Q: A phenylalanine on the target, Gb from Venturia, sits among aromatic side chains from both chains of an antibody Fv.

Target: MSIQEKYDDAYKNAKNLKGGDQQDQLDFYGWAKVASGADFAEAKRPGGFDFQGKYKYGAWEKVVMAGLSKERAQEEYVKRFEELKNKHGLKA

Starting antibody: VH: QVQLQQPGTELVKPGASVKLSCKASGYTFTDYYMHWVKQRPGQGLEWIGHIDPENGETNYNEKFKRMATLTVDKSSSTAYMQLSSLTSEDSAVYYCARDKPDLEELDDYWGQGTSVTVSS VL: EIQMTQTTSSLSASLGDRVTISCRASQDLEFFLNWYQQKPDGTVKLLIYYTTKLQSGVPSRFSGSGSGTDYSLTISNLEQEDIATYFCQQFYTSPYTFGGGTKLEIK

Here is the predicted structure of the unmutated complex.
């Protein structure tokens, strides 16, 4: 399977993971934004009281600042998905 | 040393208004949001709202929006909450609490609370 | 608005015990949950933020866990100073609602 096909499968099934923590969720978010080709320059900076938005914006920014390409973000997403799937399983 | 100084008690008549103060010291006042929280005797905590002291932007729990107004005075490092049209259900302890909306570290501190009694 | 439920309102335990306090949300919080301690004198402080992160100065015997709608605070090796009421609070969306609290007593 191509990396794009593996990524699409992982993205579709990530909601079915039985485990993972808050850092995993933020990492998935940041990688997915870059993996989808979203343009960080067009990102809306969250308002002062949007705590959820601030965490998510920071997660996206982290991946962009690390210089990850679209393909590399897909690879990181798939790697973490497979690790969590092997560790915790998927829902039936 | 971080301090949030609140008056201990306020006695208020039904239908009147009160302006509660929260004087901050020991840190940069404008770097932290200021939250206000209500606790009725023997009950849980209710979030009233918060204010960004840097620019005065506010966010309110809709339940309190018509009776609570949050302001700050940067020059005295003091946050205020005005409560209007008070009833006996507004008798409670009101806390101010700062926090920093930063992903690196949440740094939180609570005042000792002001006990407001609404009595005819 | 998100409802926060702490079904156990009072909990009795012995010194040295491991105690777990539960908190349930009416919807997925995506880990945006804090825990607070209120001492009998009314003093409130943050213990845990963002589900698992320990506030500076809080003893490591406090820990948080959970995901989705179900979250827990665990106190290992219970000490006398841990007598307090414990509240969860969600920070997922405004209004940032609290649970009803769990009062911890030493038997």
């Amino acid at each position: 399977m191509s990396i794009q096909e593996k990524y699409d499968d992982a993205y579709k099934n990530a909601k079915n993971l039985k485990g993972g923590d808050q850092q995993d969720q933020l990492d998935f978010y940041g990688w997915a934004k870059v993996a989808s080709g979203a343009d960080f320059a067009e990102a809306k900076r969250p308002g002062g009281f949007d705590f959820q938005g601030k965490y998510k914006y920071g997660a996206w920014e982290k991946v962009v600042m690390a210089g990850l390409s679209k393909e590399r973000a897909q690879e990181e997403y798939v790697k973490r998905f497979e690790e969590l799937k092997n560790k915790h399983g998927l829902k039936a | 040393q971080v301090q949030l100084q609140q008056p201990g008690t306020e006695l208020v008549k039904p239908g009147a208004s009160v302006k509660l103060s929260c004087k901050a010291s020991g840190y940069t006042f404008t770097d932290y949001y200021m939250h206000w929280v209500k606790q009725r005797p023997g009950q849980g905590l209710e979030w009233i709202g918060h204010i960004d002291p840097e620019n005065g932007e506010t966010n309110y729990n809709e339940k309190f929006k018509r009776m609570a107004t949050l302001t700050v005075d940067k020059s005295s490092s003091t946050a205020y909450m005005q409560l209007s049209s008070l009833t006996s259900e507004d008798s409670a302890v009101y806390y101010c609490a700062r926090d920093k909306p930063d992903l690196e570290e949440l740094d939180d501190y609570w005042g000792q609370g002001t006990s407001v009694t609404v009595s005819s | 608005e998100i409802q926060m439920t702490q079904t156990t309102s009072s909990l009795s335990a012995s010194l040295g015990d491991r105690v777990t306090i539960s908190c349930r949300a009416s919807q997925d919080l995506e880990f945006f949950l804090n825990w607070y301690q209120q001492k009998p004198d009314g003093t409130v402080k943050l213990l845990i933020y963002y589900t698992t992160k320990l506030q500076s100065g809080v003893p490591s015997r406090f820990s948080g866990s959970g995901s989705g709608t179900d979250y827990s605070l665990t106190i290992s090796n219970l000490e006398q100073e841990d007598i307090a009421t414990y509240f969860c609070q969600q920070f997922y969306t405004s209004p940032y609602t609290f649970g009803g609290g769990t009062k911890l007593e030493i038997k």

How do they meet?

A: That residue is Phe51. The heavy chain also covers nearby Phe49, in a loop, while the light chain reaches Gln22, Gln25 and Gln52. Antibody residues carry H: or L:, target residues have no prefix, and numbering is sequential along each chain. Every structure and binding outcome here is a prediction from a modelled interface, not a measurement.

Q: Call the best design so far the template. If it acquires L:Phe31 to Gln and L:Tyr50 to Val, which way does binding move?

A: Downward, the predictions say. L:Phe31 lies against Asp21, Gln22 and Gln25, and L:Tyr50 against Gln22, Leu26 and Tyr55. Losing both rings may cost packing, but the variant's pose is uncertain.

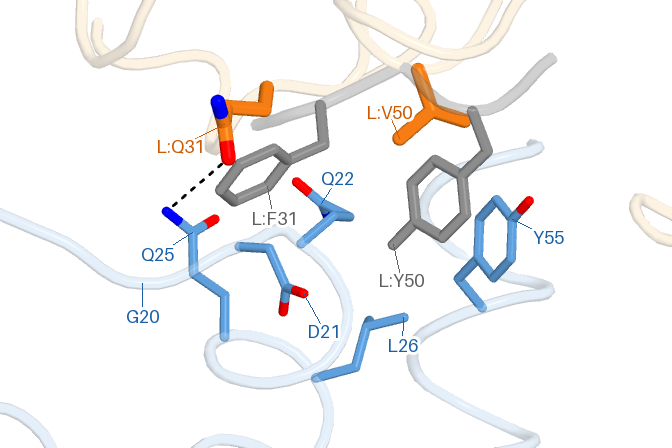
L:Phe31 to Gln and L:Tyr50 to Val near Gln22, Gln25 and Tyr55, with old side chains gray, new ones orange and target residues blue. The close-ups each come from a single predicted structure, whose polar contacts are dashed; a bond that most other predictions lack is treated as absent in the text.

Q: What do H:Pro101 to Ser and L:Phe32 to Leu mean for complex formation?

A: It is predicted to be disfavoured. The proline touches Phe51, and the phenylalanine Gln52 and Tyr55. Smaller replacements may cover less of this helix, though no reliable pose emerges.

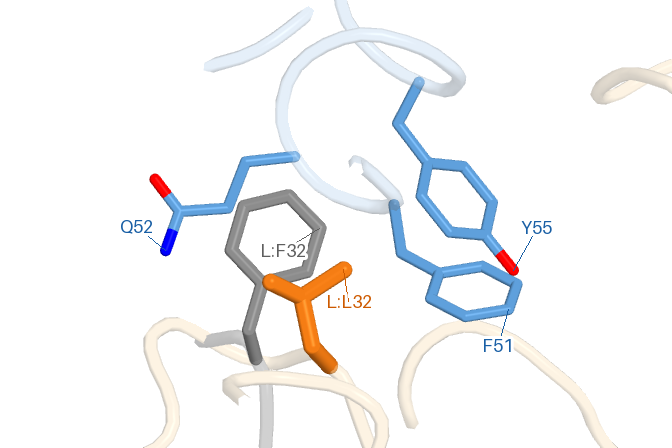
L:Phe32 to Leu beside Phe51, Gln52 and Tyr55.

Q: How do H:Asp99 to Pro and L:Phe91 to Trp change binding?

A: They erode predicted binding. H:Asp99 has no steady target contact, while L:Phe91 meets Phe51. Proline could distort the loop, or tryptophan crowd Phe51, but neither can be placed with confidence.

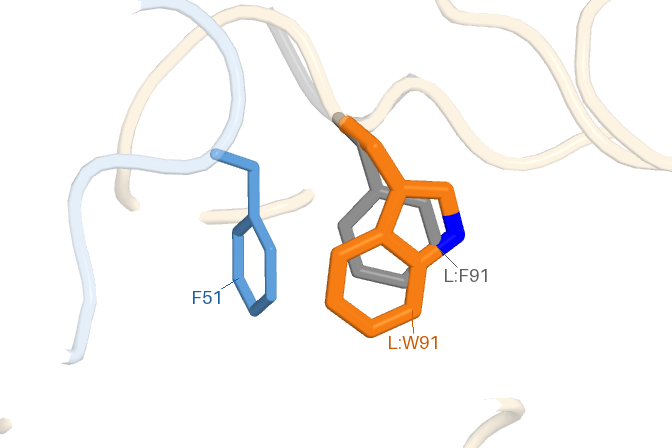
L:Phe91 to Trp near Phe51, overlaid on the template's pose.

Q: Where does binding go with H:Leu103 to Lys and L:Glu30 to Leu?

A: It is expected to fall. H:Leu103 rests on Tyr55, and L:Glu30 hydrogen-bonds to Gln25 and forms a salt bridge with Lys56. The new geometry is unresolved, but leucine cannot pair with a charge.

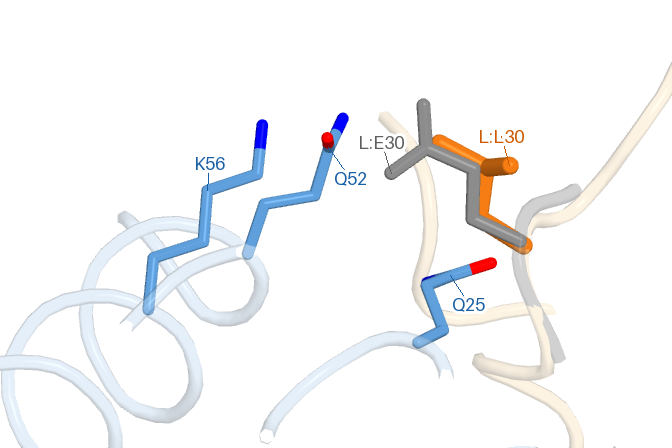
L:Glu30 to Leu near Gln25 and Lys56.

Q: Would L:Phe32 to Tyr and L:Tyr92 to Pro affect complex formation?

A: They are predicted to disfavour it. Both original rings lean on Gln52. Proline removes one and constrains the backbone, a possible cause that the doubtful pose cannot confirm.

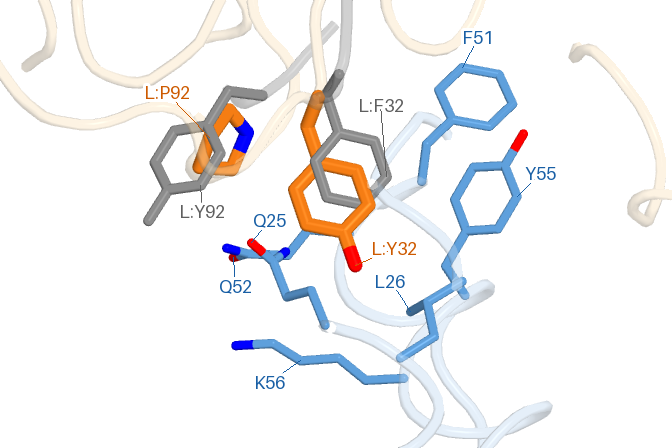
L:Phe32 to Tyr and L:Tyr92 to Pro around Gln52 and Tyr55.

Q: What do L:Phe31 to Asp and L:Thr52 to Asn do to binding?

A: They weaken it in the model. The ring's packing and the threonine's hydrogen bond to Gln22 are both at stake. Aspartate might also repel Asp21, though its placement is unclear.

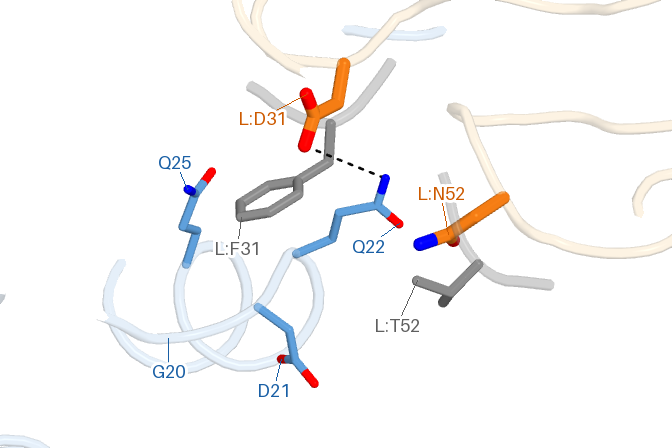
L:Phe31 to Asp and L:Thr52 to Asn near Asp21 and Gln22.

Q: And which direction if L:Phe31 to Asp comes with H:Asn59 to Tyr?

A: Downward, by prediction. H:Asn59 touches Phe49, and the new contacts are uncertain. Each step replacing L:Phe31 has fared worse, suggesting its ring matters, but none isolates it.

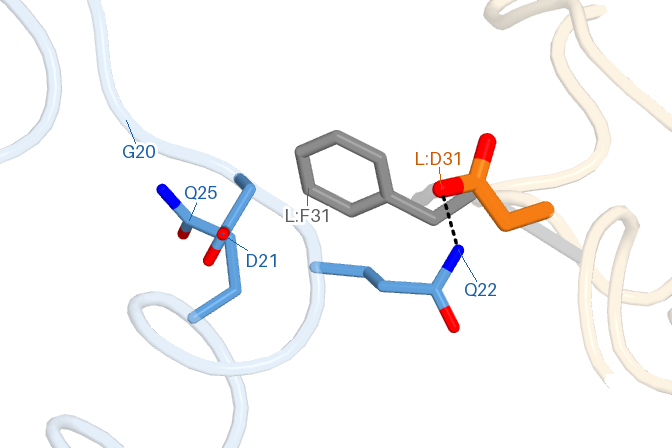
L:Phe31 to Asp beside Asp21, Gln22 and Gln25.

Q: How does complex formation respond to H:Asp99 to Gln and H:Pro101 to Met?

A: It is predicted to be strongly favoured, and this becomes the template. Glutamine reaches Phe49, where aspartate had no steady contact. Methionine keeps proline's contact with Phe51 and extends to Lys54 and Tyr55. H:His35 and L:Phe91 also gain Phe49, and H:Leu106 gains Phe51, although H:Tyr33 lets go of Phe51 and Lys54, and H:Glu57 of Phe49. Longer, uncharged side chains plausibly enclose the target's rings better.

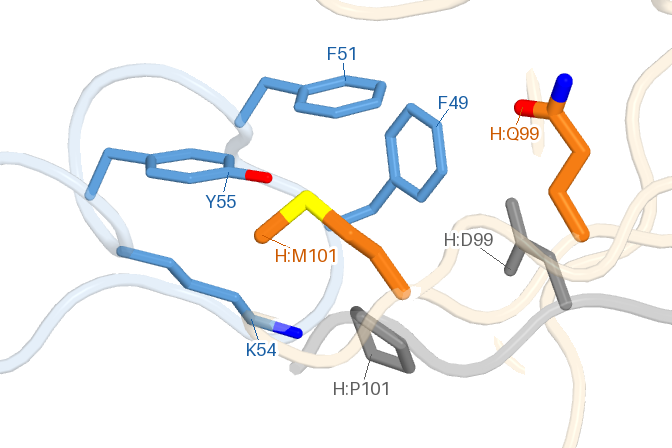
H:Asp99 to Gln and H:Pro101 to Met with Phe49, Phe51, Lys54 and Tyr55.

Q: How do H:Tyr33 to Lys and L:Glu30 to Asp alter binding?

A: They sharply erode predicted binding. The tyrosine covering Gly48 and Phe49 is gone, and the shorter acid may struggle to reach Lys56. Without a dependable pose, both explanations are tentative.

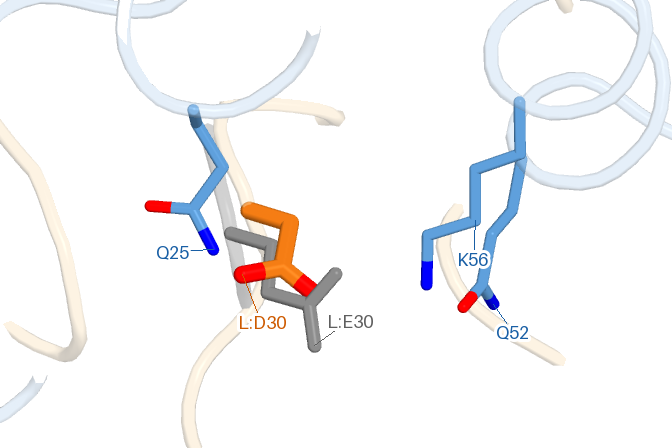
L:Glu30 to Asp near Gln25 and Lys56, overlaid on the template's pose.

Q: If the template takes L:Glu30 to His and L:Tyr92 to Trp, where does binding head?

A: Lower, in the model. Histidine makes a backbone hydrogen bond with Gln25 but loses the Lys56 salt bridge. Tryptophan preserves tyrosine's contacts with Gln52, so the lost charge is the likelier cause.

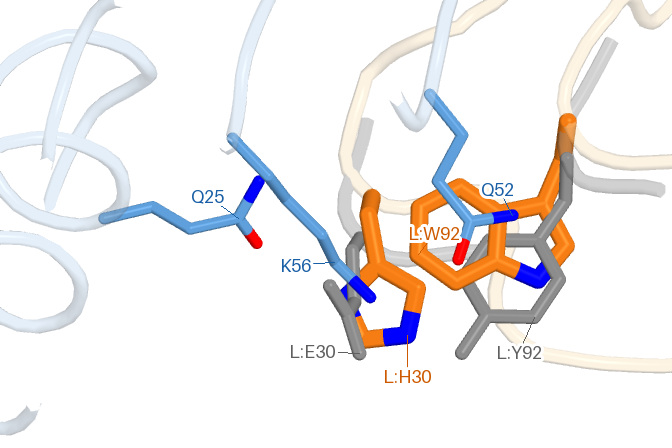
L:Glu30 to His and L:Tyr92 to Trp near Gln25, Gln52 and Lys56.

Q: What is the outlook for complex formation with L:Phe32 to Tyr and L:Tyr92 to Trp?

A: It is predicted to be disfavoured. Both positions keep their partners, while L:Phe91 loses Phe49. Bulkier rings may disturb neighbouring packing, but the contacts explain little.

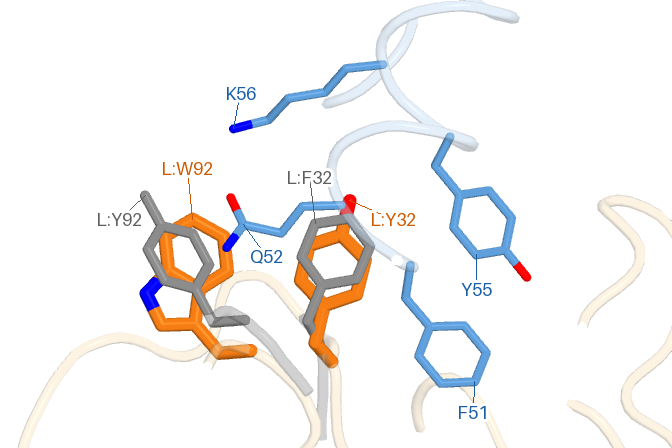
L:Phe32 to Tyr and L:Tyr92 to Trp beside Phe51, Gln52 and Tyr55.

Q: What effect do H:Met101 to Phe and L:Phe31 to Arg have on binding?

A: They are expected to weaken it greatly. A rigid ring replaces the flexible chain along Phe51, Lys54 and Tyr55, and a charge replaces the ring beside Gln22. Either could spoil the fit, and the pose is unsettled.

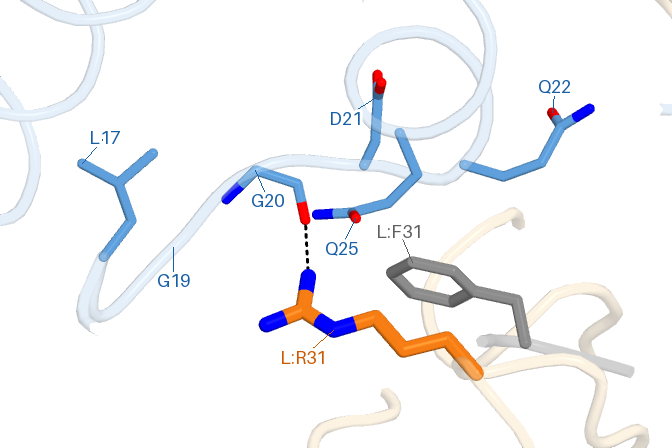
L:Phe31 to Arg near Asp21, Gln22 and Gln25.

Q: Which way does binding move with H:His50 to Trp and L:Leu33 to Phe?

A: Upward, by prediction, and both mutations join the template. Tryptophan meets Phe49 as histidine did, perhaps with a broader surface. Neither residue at L:33 steadily touches the target, so any contribution there is presumably indirect.

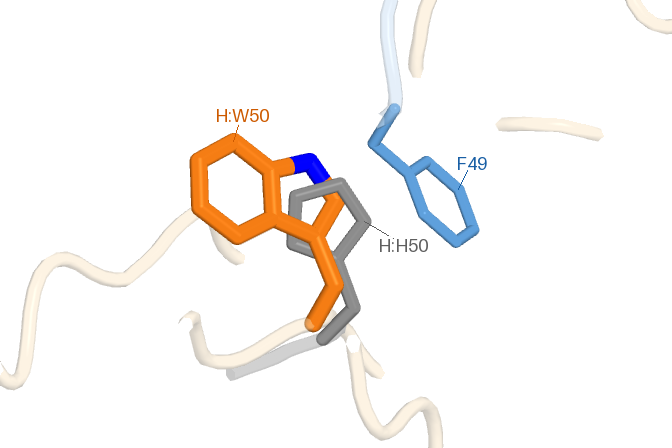
H:His50 to Trp beside Phe49.

Q: How does complex formation fare with H:Trp50 to Arg and L:Tyr50 to Phe?

A: It is predicted to be strongly disfavoured. Arginine still touches Phe49 and hydrogen-bonds to its backbone, but L:Phe50 loses Phe51 and the backbone hydrogen bond with Gln22. The pose shifts, taking H:His35 and H:Gln99 off Phe49 and H:Met101 off Phe51. Contacts regained by H:Tyr33 and H:Glu57 apparently cannot compensate.

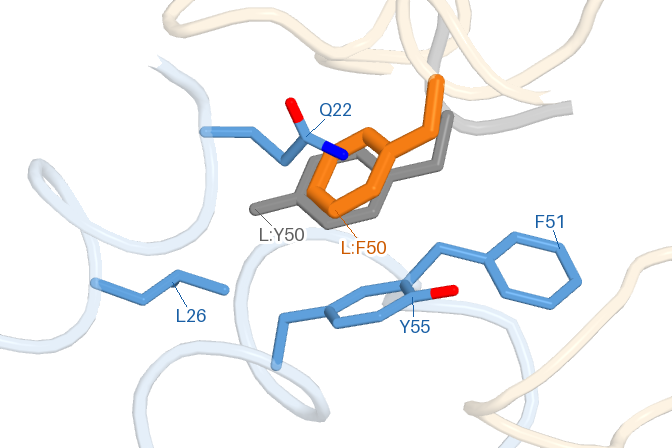
L:Tyr50 to Phe among Gln22, Leu26, Phe51 and Tyr55.

Q: How is binding changed by H:Met101 to Phe and L:Phe32 to His?

A: It drops steeply in the model. Phenylalanine adds contact with Phe49 but loses methionine's backbone hydrogen bond with Lys54. Histidine keeps Phe51, Gln52 and Tyr55, though its polar ring may suit them less. The contacts alone hardly explain so large a loss.

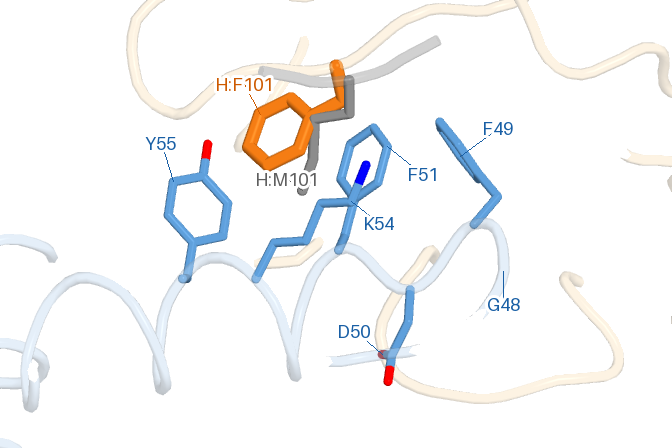
H:Met101 to Phe with Phe49, Phe51, Lys54 and Tyr55.

Q: With L:Gln55 to Lys and L:Phe91 to Leu, which direction does binding take?

A: Sharply upward, the predictions say, and both mutations are kept. Neither residue at L:55 has a steady target contact, and leucine retains Phe49 and Phe51. Nearby, H:Met101 gains Phe49 and Asp50, and H:Leu103 gains Phe51. H:Met101 and L:Phe32 leave Tyr55, and L:Glu30 loses a hydrogen bond to Gln25. The smaller leucine may let the target's rings settle against the heavy chain, but its share cannot be separated from lysine's.

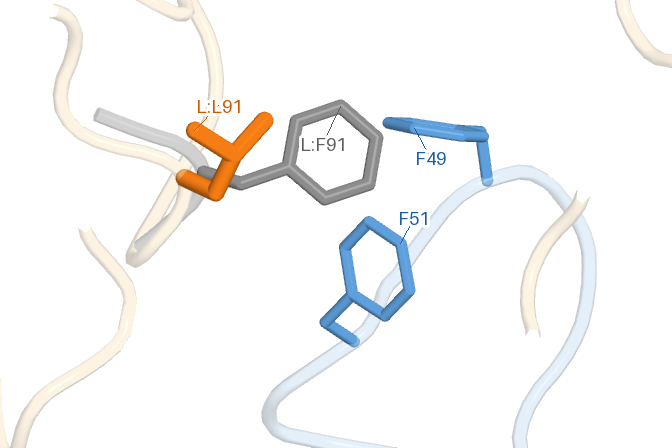
L:Phe91 to Leu beside Phe49 and Phe51.

Q: Which design comes out best overall?

A: The one carrying H:His50 to Trp, H:Asp99 to Gln, H:Pro101 to Met, L:Leu33 to Phe, L:Gln55 to Lys and L:Phe91 to Leu. It is predicted to bind far better than the start, with a confidently modelled interface.

Its sequence: VH: QVQLQQPGTELVKPGASVKLSCKASGYTFTDYYMHWVKQRPGQGLEWIGWIDPENGETNYNEKFKRMATLTVDKSSSTAYMQLSSLTSEDSAVYYCARQKMDLEELDDYWGQGTSVTVSS VL: EIQMTQTTSSLSASLGDRVTISCRASQDLEFFFNWYQQKPDGTVKLLIYYTTKLKSGVPSRFSGSGSGTDYSLTISNLEQEDIATYFCQQLYTSPYTFGGGTKLEIK

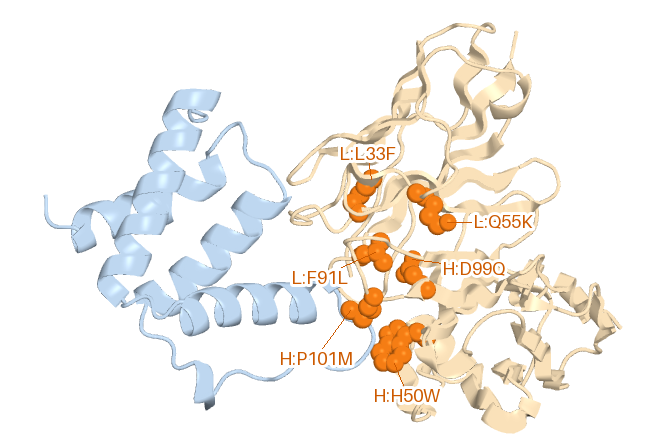
The whole complex, with the target pale blue, the antibody pale orange and side chains that differ from the start as orange spheres.

Q: What does this target want from a binder?

A: The predictions favour an uncharged, largely hydrophobic enclosure for Phe49 and Phe51. Aromatic H:Tyr33, H:Trp50, L:Phe32 and L:Tyr96 line it, alongside the more flexible H:Gln99, H:Met101, H:Leu103 and L:Leu91. At the rim, they favour keeping L:Phe31 and L:Tyr50 against Gln22, L:Tyr92 against Gln52, and L:Glu30 paired with Lys56.

They argue against positive charges at H:33, H:50 or H:103, phenylalanine at H:101, and polar replacements for L:Phe31 or L:Phe32. Because the mutations come in pairs, each single-position preference remains an inference.